# Swapping side chains on a nanobody against an Mrr domain protein

Our target was a type IV restriction endonuclease Mrr domain-containing protein from unclassified Candidatus Bathyarchaeota. The site spanned a set of strands, a helix and nearby loops, mixing hydrophobic side chains with polar and charged ones.

The target sequence: MRPTGGQGIRHTLYELVSTYFRQRGYQIEEDPLLEGNSGIPHKFHLLIKKGNQQHLVKVLDWKRTVGVNMVINMDRASADVGFHNPIMTSEKFSGHAKAYANRRGVKLLTKLEIIRGLG

The starting nanobody, numbered sequentially rather than by an antibody scheme: QVQLQESGGGLVQAGGSLRLTCALSERTSDDYVLGWFRQPPGKEREFVASLFLDDDRTHYTDSVKGRFTISRDNAENTLYLQMNSLKTEDTAVYYCAAWLEWGTDSDDPRFYWGQGTQVTVSS

This is the structural model for those sequences.
């Protein structure tokens, strides 16, 4: 199922992120499973769509700092399934993760940024 | 450090069935994907099937859909590959694998591999 189950997730990062993108006019497909050009399947939390924009989203609902290796893995997984500019959300990201994401066009959103964007 | 050990390989006639077993040395977290790869003679190792531990969703390469079934036994910490309607093209060394979808913060490997078990399908 989803990482936290259905009705119990209204205060989870996943629920906050979903609301954040819906308020911005994105349509959301949950739990996409996509076969990569490599033959390896990749699973993501959301595929968000608005006009011509399509972005894969990964939600890392944990307290530890997200390092660069995890951002590299998202970048590679998104590219393998043919999508650009993937989005990662979590509590916080390391300086190396931010630098890599900026160079590669991976958007990093912190929980604080999401909460502030909800109002 | 998860260790994986395959068993159940062998010689089988085309059209037959074979069940591969992979014993894991310890229970992995739900962040892992378990799966099977194979290396046919003279070719690179290729993906066969995967099982996502967090939601039990499965995925198969096109050439095995409808013929192969991946499953697990949580109590025995065991992964299976049921192979039906085998073809000579299925001849390969089959590897069990466990990998973290999202990697780790440490130097630990992203993938853990078994030693492989030979499956030979004769006509």
């Amino acid at each position: 199922m989803r990482p936290t189950g259905g009705q119990g997730i209204r205060h989870t990062l996943y629920e906050l992120v979903s609301t954040y993108f819906r308020q911005r006019g994105y349509q959301i497909e949950e739990d996409p499973l996509l076969e990569g050009n490599s033959g390896i399947p990749h699973k993501f939390h959301l595929l968000i769509k608005k006009g011509n924009q399509q972005h894969l989203v990964k939600v890392l609902d944990w307290k530890r700092t997200v390092g660069v290796n995890m951002v590299i893995n998202m970048d590679r997984a998104s590219a393998d399934v043919g999508f650009h500019n993937p989005i990662m959300t979590s509590e916080k990201f390391s300086g190396h993760a931010k630098a890599y994401a900026n160079r590669r066009g991976v958007k990093l959103l912190t929980k604080l940024e999401i909460i502030r964007g909800l109002g | 450090q998860v260790q994986l050990q395959e068993s159940g390989g062998g010689l089988v006639q085309a059209g037959g069935s074979l069940r591969l077993t992979c014993a894991l040395s310890e229970r992995t977290s739900d962040d892992y994907v378990l799966g099977w790869f194979r290396q046919p003679p003279g070719k690179e190792r290729e993906f066969v099937a995967s099982l996502f531990l967090d939601d039990d969703r499965t995925h198969y390469t096109d050439s095995v859909k409808g013929r192969f079934t991946i499953s697990r036994d949580n109590a025995e910490n065991t992964l299976y590959l049921q192979m039906n309607s085998l073809k000579t093209e299925d001849t390969a060394v089959y590897y069990c694998a466990a990998w973290l979808e999202w990697g780790t913060d440490s130097d630990d490997p992203r993938f853990y591999w078994g030693q492989g078990t030979q499956v030979t399908v004769s006509s």

All the structures and binding effects here were computed, not measured.

At the outset, the binder's CDR2 and framework F47 lay against the target's strands around P41, while CDR3 reached the target's helix at N73 and M74. A script made each candidate by applying swaps to the current lead, the best design so far.

## F52V + D54A

We began in CDR2 with F52V + D54A, which was predicted to bind far worse. F52 had rested against target L33, P41 and K43, and D54 had formed a salt bridge with that lysine. Losing the ring and the charge plausibly undermined both interactions, though no reliable pose emerged to show it.

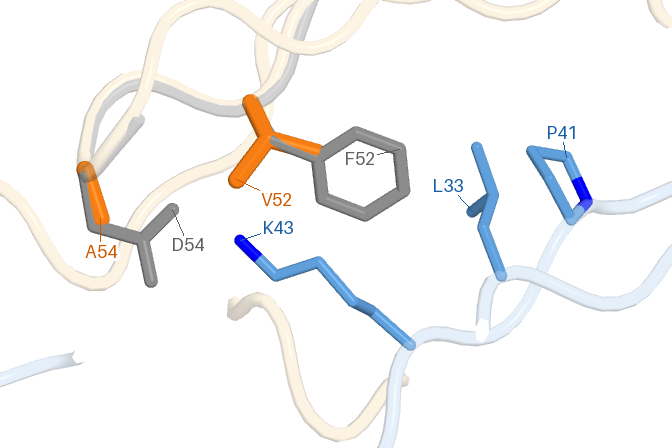
F52V + D54A laid onto the earlier pose, with old side chains gray, new ones orange, and target L33, P41 and K43 blue. These views use one predicted model apiece and draw its polar contacts as dashes; the text counts only contacts that most of the models share.

## D54W + H59V

D54W + H59V was predicted to weaken binding greatly, and the candidate could not be placed with confidence. Tryptophan could not replace D54's salt bridge to target K43. H59 had touched target P41 and hydrogen-bonded to target E35, a bond valine's side chain cannot make. Either loss could have mattered.

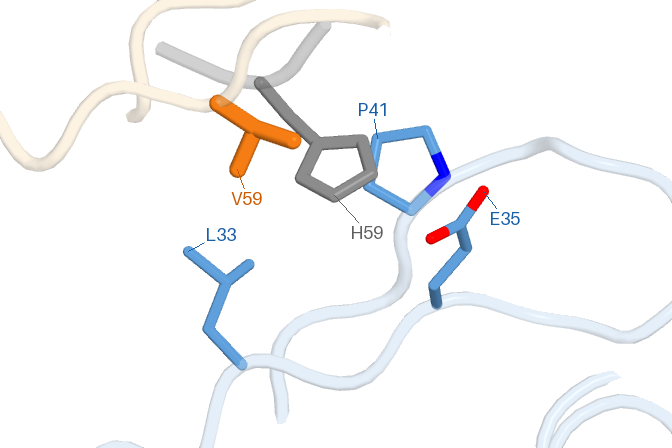
H59V beside target L33, E35 and P41.

## S50D + R57N

With S50D + R57N, predicted binding was again much worse, and the pose uncertain. S50 had only grazed target P41, whereas R57 had lain against target L33 and hydrogen-bonded to the backbone of target D31. Asparagine may have been too short for that job, and aspartate brought a charge beside a nonpolar proline.

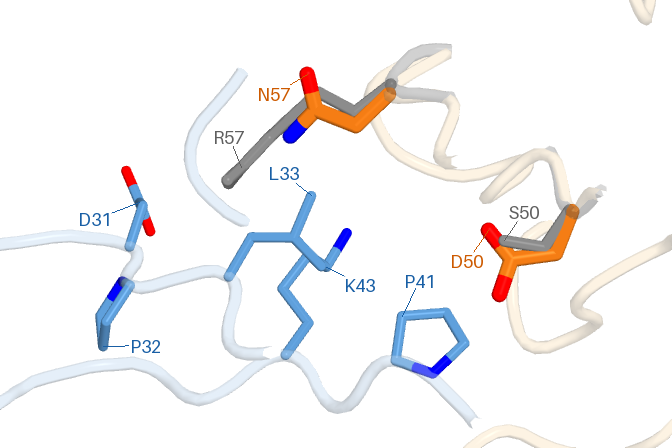
S50D + R57N laid onto the earlier pose, with target D31, L33, P41 and K43.

## D54W + R57M

Next came D54W + R57M, predicted to bind far worse. Without a dependable pose, we could only reason from chemistry. Methionine might still have covered target L33, but it lacked arginine's hydrogen-bond donors for target D31, and tryptophan again removed a charge partner of target K43.

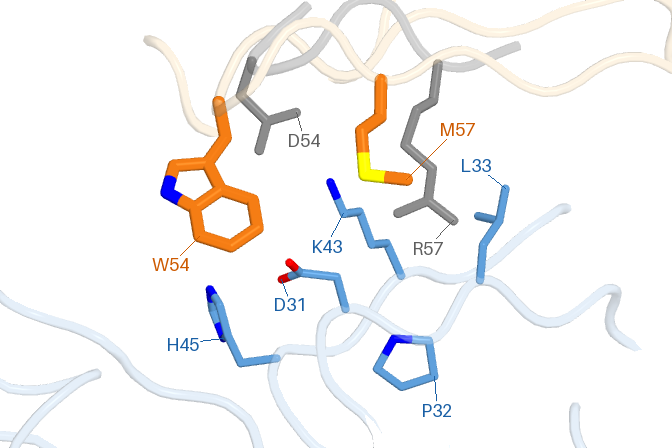
D54W + R57M near target D31, L33, K43 and H45.

## W102F + T104E

Over in CDR3, W102F + T104E was predicted to strengthen binding and became the current lead. Phenylalanine kept tryptophan's contacts with target K58, N73 and M74, although the backbone hydrogen bond to N73 disappeared. T104 had merely brushed target N69 and M70, while the longer glutamate settled against target W62.

So a smaller aromatic ring apparently sufficed, and the added acid may have suited the neighborhood of target R64. Neither swap could be credited alone.

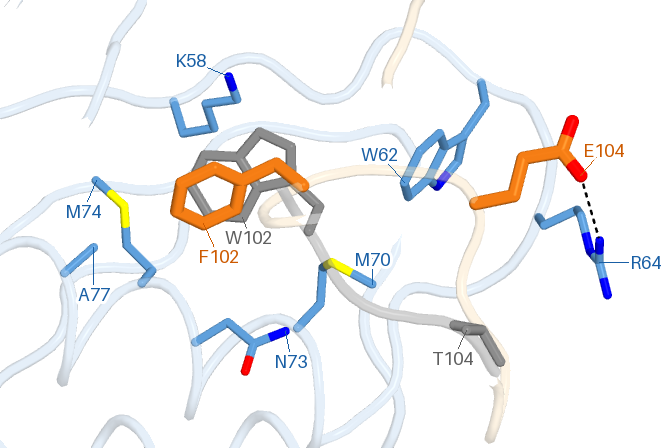
W102F + T104E among target K58, W62, R64, M70, N73 and M74.

## F52S + E101L

On that new lead, F52S + E101L was predicted to weaken binding severely, leaving no convincing pose. Serine offered little to replace the ring against target L33, P41 and K43. In the lead, binder E101 had touched target H42 and hydrogen-bonded to it, with a backbone bond to target N73 as well. Leucine removed the side chain's bonding ability.

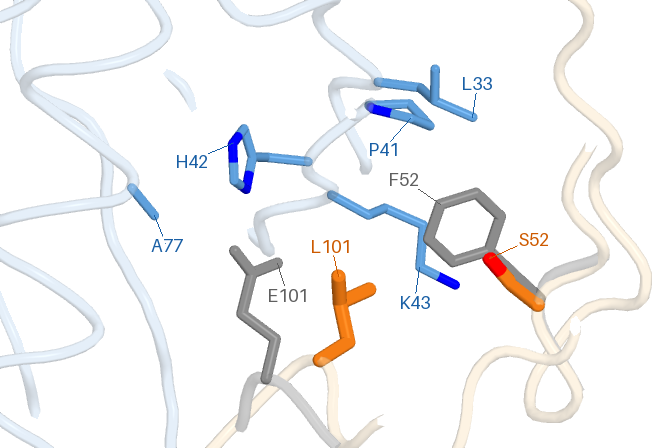
F52S + E101L laid onto the earlier pose, with target L33, P41, H42 and K43.

## R57K + G103W

The R57K + G103W candidate was predicted to bind far worse, and its placement was unresolved. Lysine kept the charge, but not the flat, branched tip of the arginine that had met target D31 and L33. G103 had sat at the edge of target W62 and M70, where tryptophan may have been too bulky.

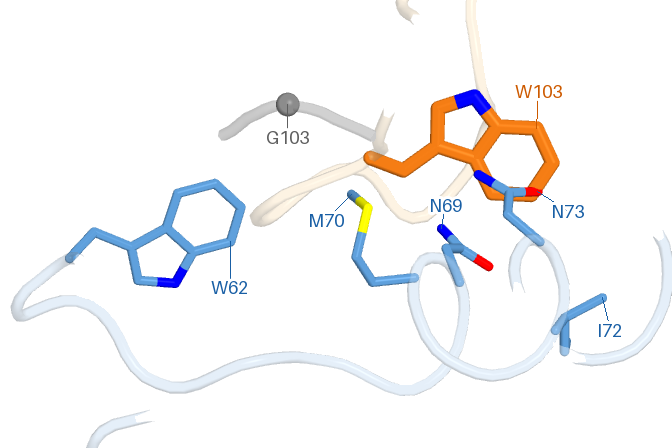
G103W laid onto the earlier pose, near target W62, N69, M70 and N73.

## F52V + E101I

F52V + E101I was predicted to weaken binding sharply, with no settled pose to inspect. Valine was probably too small to span target L33, P41 and K43 as F52 had, and isoleucine could not reproduce E101's hydrogen bond to target H42. We could not separate the two effects here.

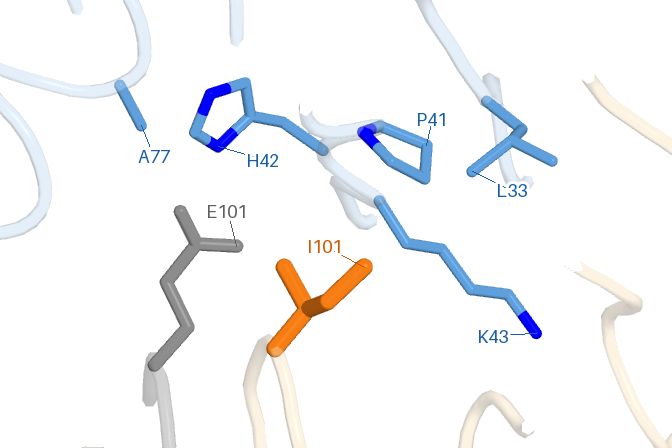
E101I with target P41, H42, K43 and A77.

## D107P + D108G

D107P + D108G was predicted to bind better, and both swaps were carried forward. The aspartates had made little contact: D107 skimmed target N69, and D108 had no lasting partner. Now proline leaned on target I72, and glycine made a backbone hydrogen bond to target N73.

The surrounding loop adjusted too. Binder G103 and E104 gained backbone bonds to target N73 and N69, respectively, and E104 traded contact with target W62 for M70. A rigid proline beside a flexible glycine may have helped CDR3 fit along the helix.

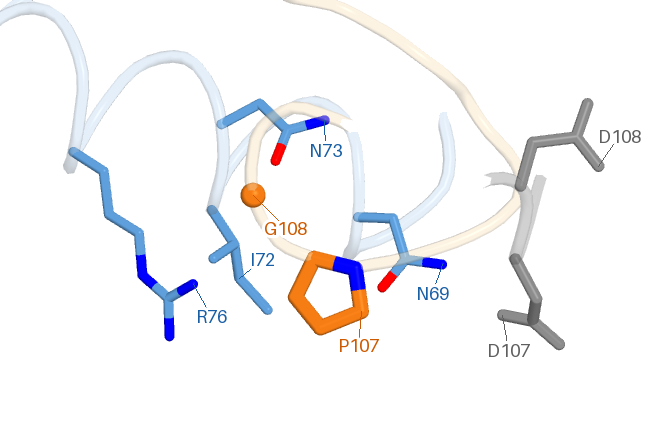
D107P + D108G with the old binder laid onto the new pose, beside target N69, I72, N73 and R76.

## F52I + E101T

For F52I + E101T, the prediction was much weaker binding, with no trustworthy pose. Isoleucine was hydrophobic but lacked the flat face F52 had offered target L33, P41 and K43. Threonine was perhaps too short to preserve E101's hydrogen bond to target H42.

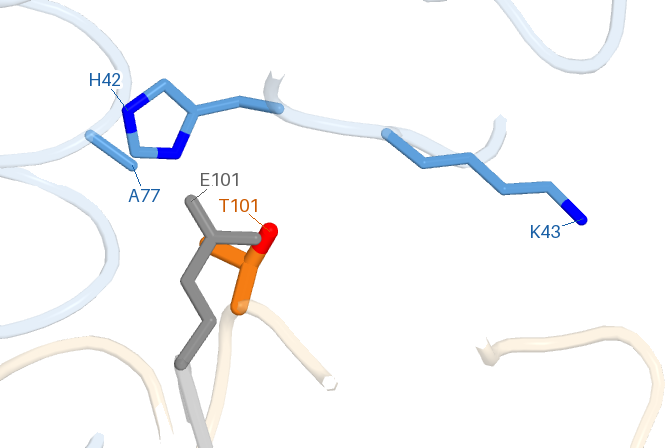
E101T near target H42, K43 and A77.

## G103P + R110K

The CDR3 pair G103P + R110K was predicted to strengthen binding and took over as the current lead. Proline retained glycine's backbone bond to target N73, and neither residue at binder position 110 engaged the target steadily. Elsewhere, binder F102 lost contact with target A77, and binder D105 lost a backbone bond to target N69.

The contacts therefore did not explain the gain. Proline might have stiffened the loop in a useful shape, but it was never tested alone.

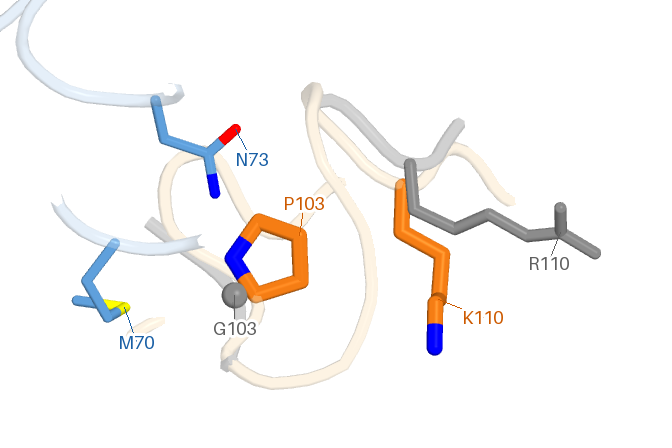
G103P + R110K with target M70 and N73.

## T28L + E101L

T28L + E101L left predicted binding essentially unchanged, so the lead stood. Position 28, in CDR1, had no lasting target contact before or after. Leucine at 101 still lay against target H42, though without the hydrogen bond.

That bond thus looked dispensable, at least on this lead. It also suggested that losing F52 had been the main problem when positions 52 and 101 changed together.

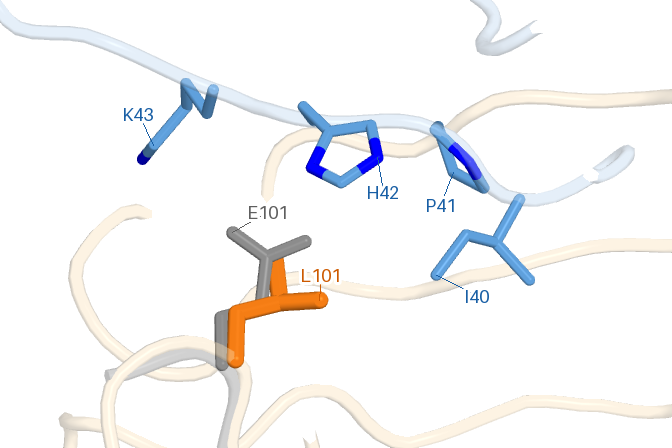
E101L beside target I40, P41, H42 and K43.

## F52M + R57K

Back in CDR2, F52M + R57K was predicted to bind worse. Methionine still reached target K43 but no longer L33 or P41. Lysine preserved the bond to target D31's backbone, yet it too let go of L33. These fairly conservative swaps seemed to leave the strands' hydrophobic patch poorly covered.

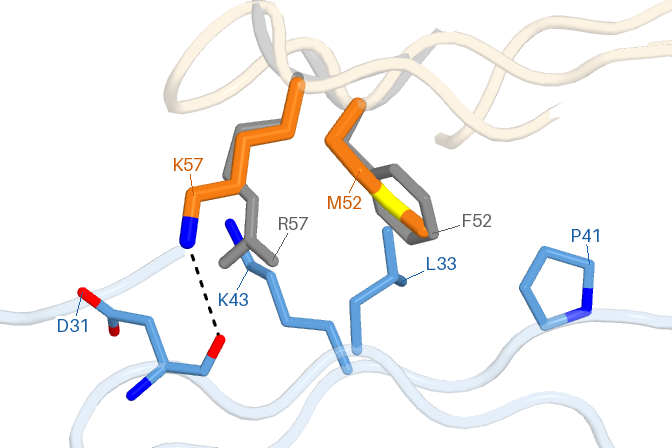
F52M + R57K with target D31, L33, P41 and K43.

## S50I + F111L

S50I + F111L was predicted to weaken binding. Isoleucine met target P41 more fully than serine had, but binder F52 lost that same proline, and binder R57 lost target L33. In CDR3, leucine gave up F111's contact with target I40, which framework F37 also stopped touching.

Binder F102 regained target A77, apparently without making up the difference. Crowding at position 50, a gap at 111, or both could have been responsible.

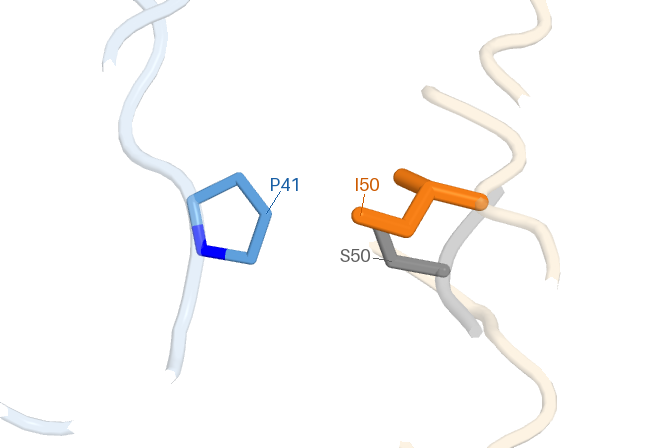
S50I next to target P41.

## F102R + P103F

With F102R + P103F, the nanobody was predicted to bind far worse. F102 had nestled among target K58, M70, N73 and M74, whereas arginine touched only target W62 and M70. Its positive charge may have been unwelcome beside target K58 and the methionines.

Phenylalanine at 103 kept the backbone bond to target N73 but lacked proline's rigidity. Binder S106 lost its own backbone bond to N73, while binder D105 regained one to target N69.

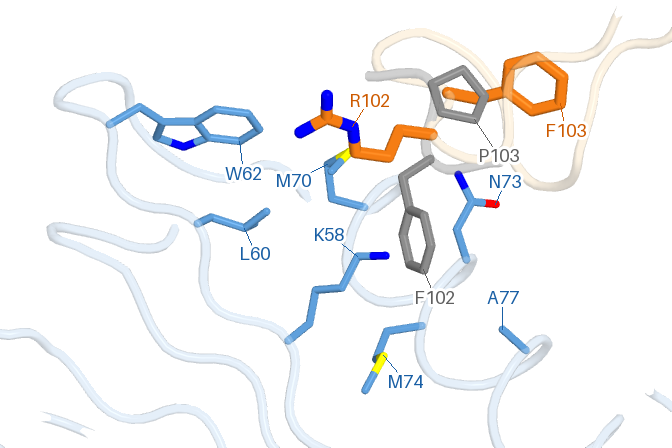
F102R + P103F among target K58, W62, M70, N73 and M74.

## S50M + F102I

S50M + F102I was predicted to weaken binding greatly. Like isoleucine before it, methionine at 50 pressed on target P41 while binder F52 lost that contact, suggesting competition for one surface. Isoleucine at 102 kept target K58, M70 and N73 but missed M74, perhaps for want of the ring's reach. Binder P103 gained contact with target N73, and binder P107 slipped off target I72. Both swaps may have contributed.

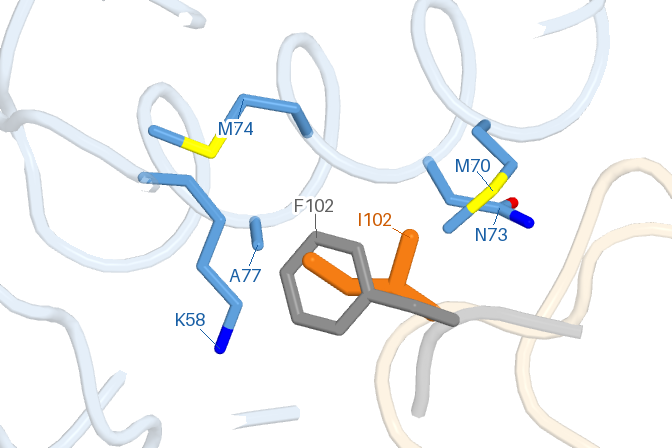
F102I near target K58, M70, N73, M74 and A77.

## W102F + G103P + T104E + D107P + D108G + R110K

The best design overall carried these six swaps, all in CDR3. It was predicted to bind far better than the starting nanobody, with a confidently modelled interface.

Its sequence: QVQLQESGGGLVQAGGSLRLTCALSERTSDDYVLGWFRQPPGKEREFVASLFLDDDRTHYTDSVKGRFTISRDNAENTLYLQMNSLKTEDTAVYYCAAWLEFPEDSPGPKFYWGQGTQVTVSS

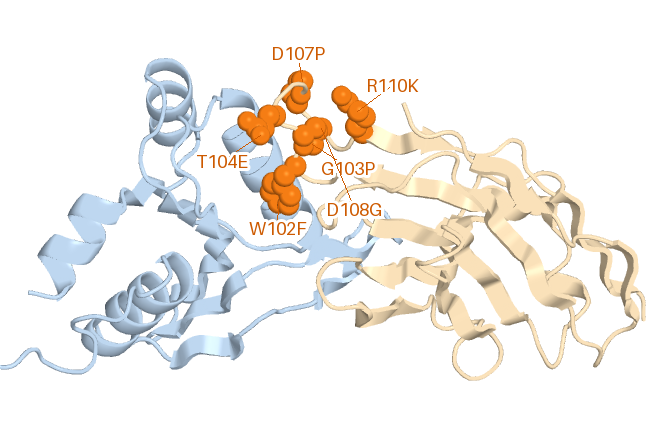
The final complex, with the target pale blue, the binder pale orange, and side chains changed from the start as orange spheres.

So what did this target want? On the strands, the predictions favored an aromatic F52 over target L33, P41 and K43, with R57 reaching target D31 and L33, and acids at 54 and 55 pairing with target K43. Binder F37, F47, H59 and F111 completed the cover over target G39, I40 and P41.

Along the helix, they favored a phenylalanine at 102 reaching target M74, and a glutamate at 104, which ended up against target W62 and M70 and salt-bridged to target R64. The preferred loop had prolines at 103 and 107 and glycine at 108, and its backbone hydrogen-bonded to target N69, N73 and R76. Binder position 101 tolerated leucine as well as glutamate.

Because swaps came in pairs, these individual preferences remained inferences. Still, the predictions argued against replacing F52 or R57, removing the acid at 54, enlarging S50, giving up the ring at 102 or 111, or placing a bulky aromatic at 103.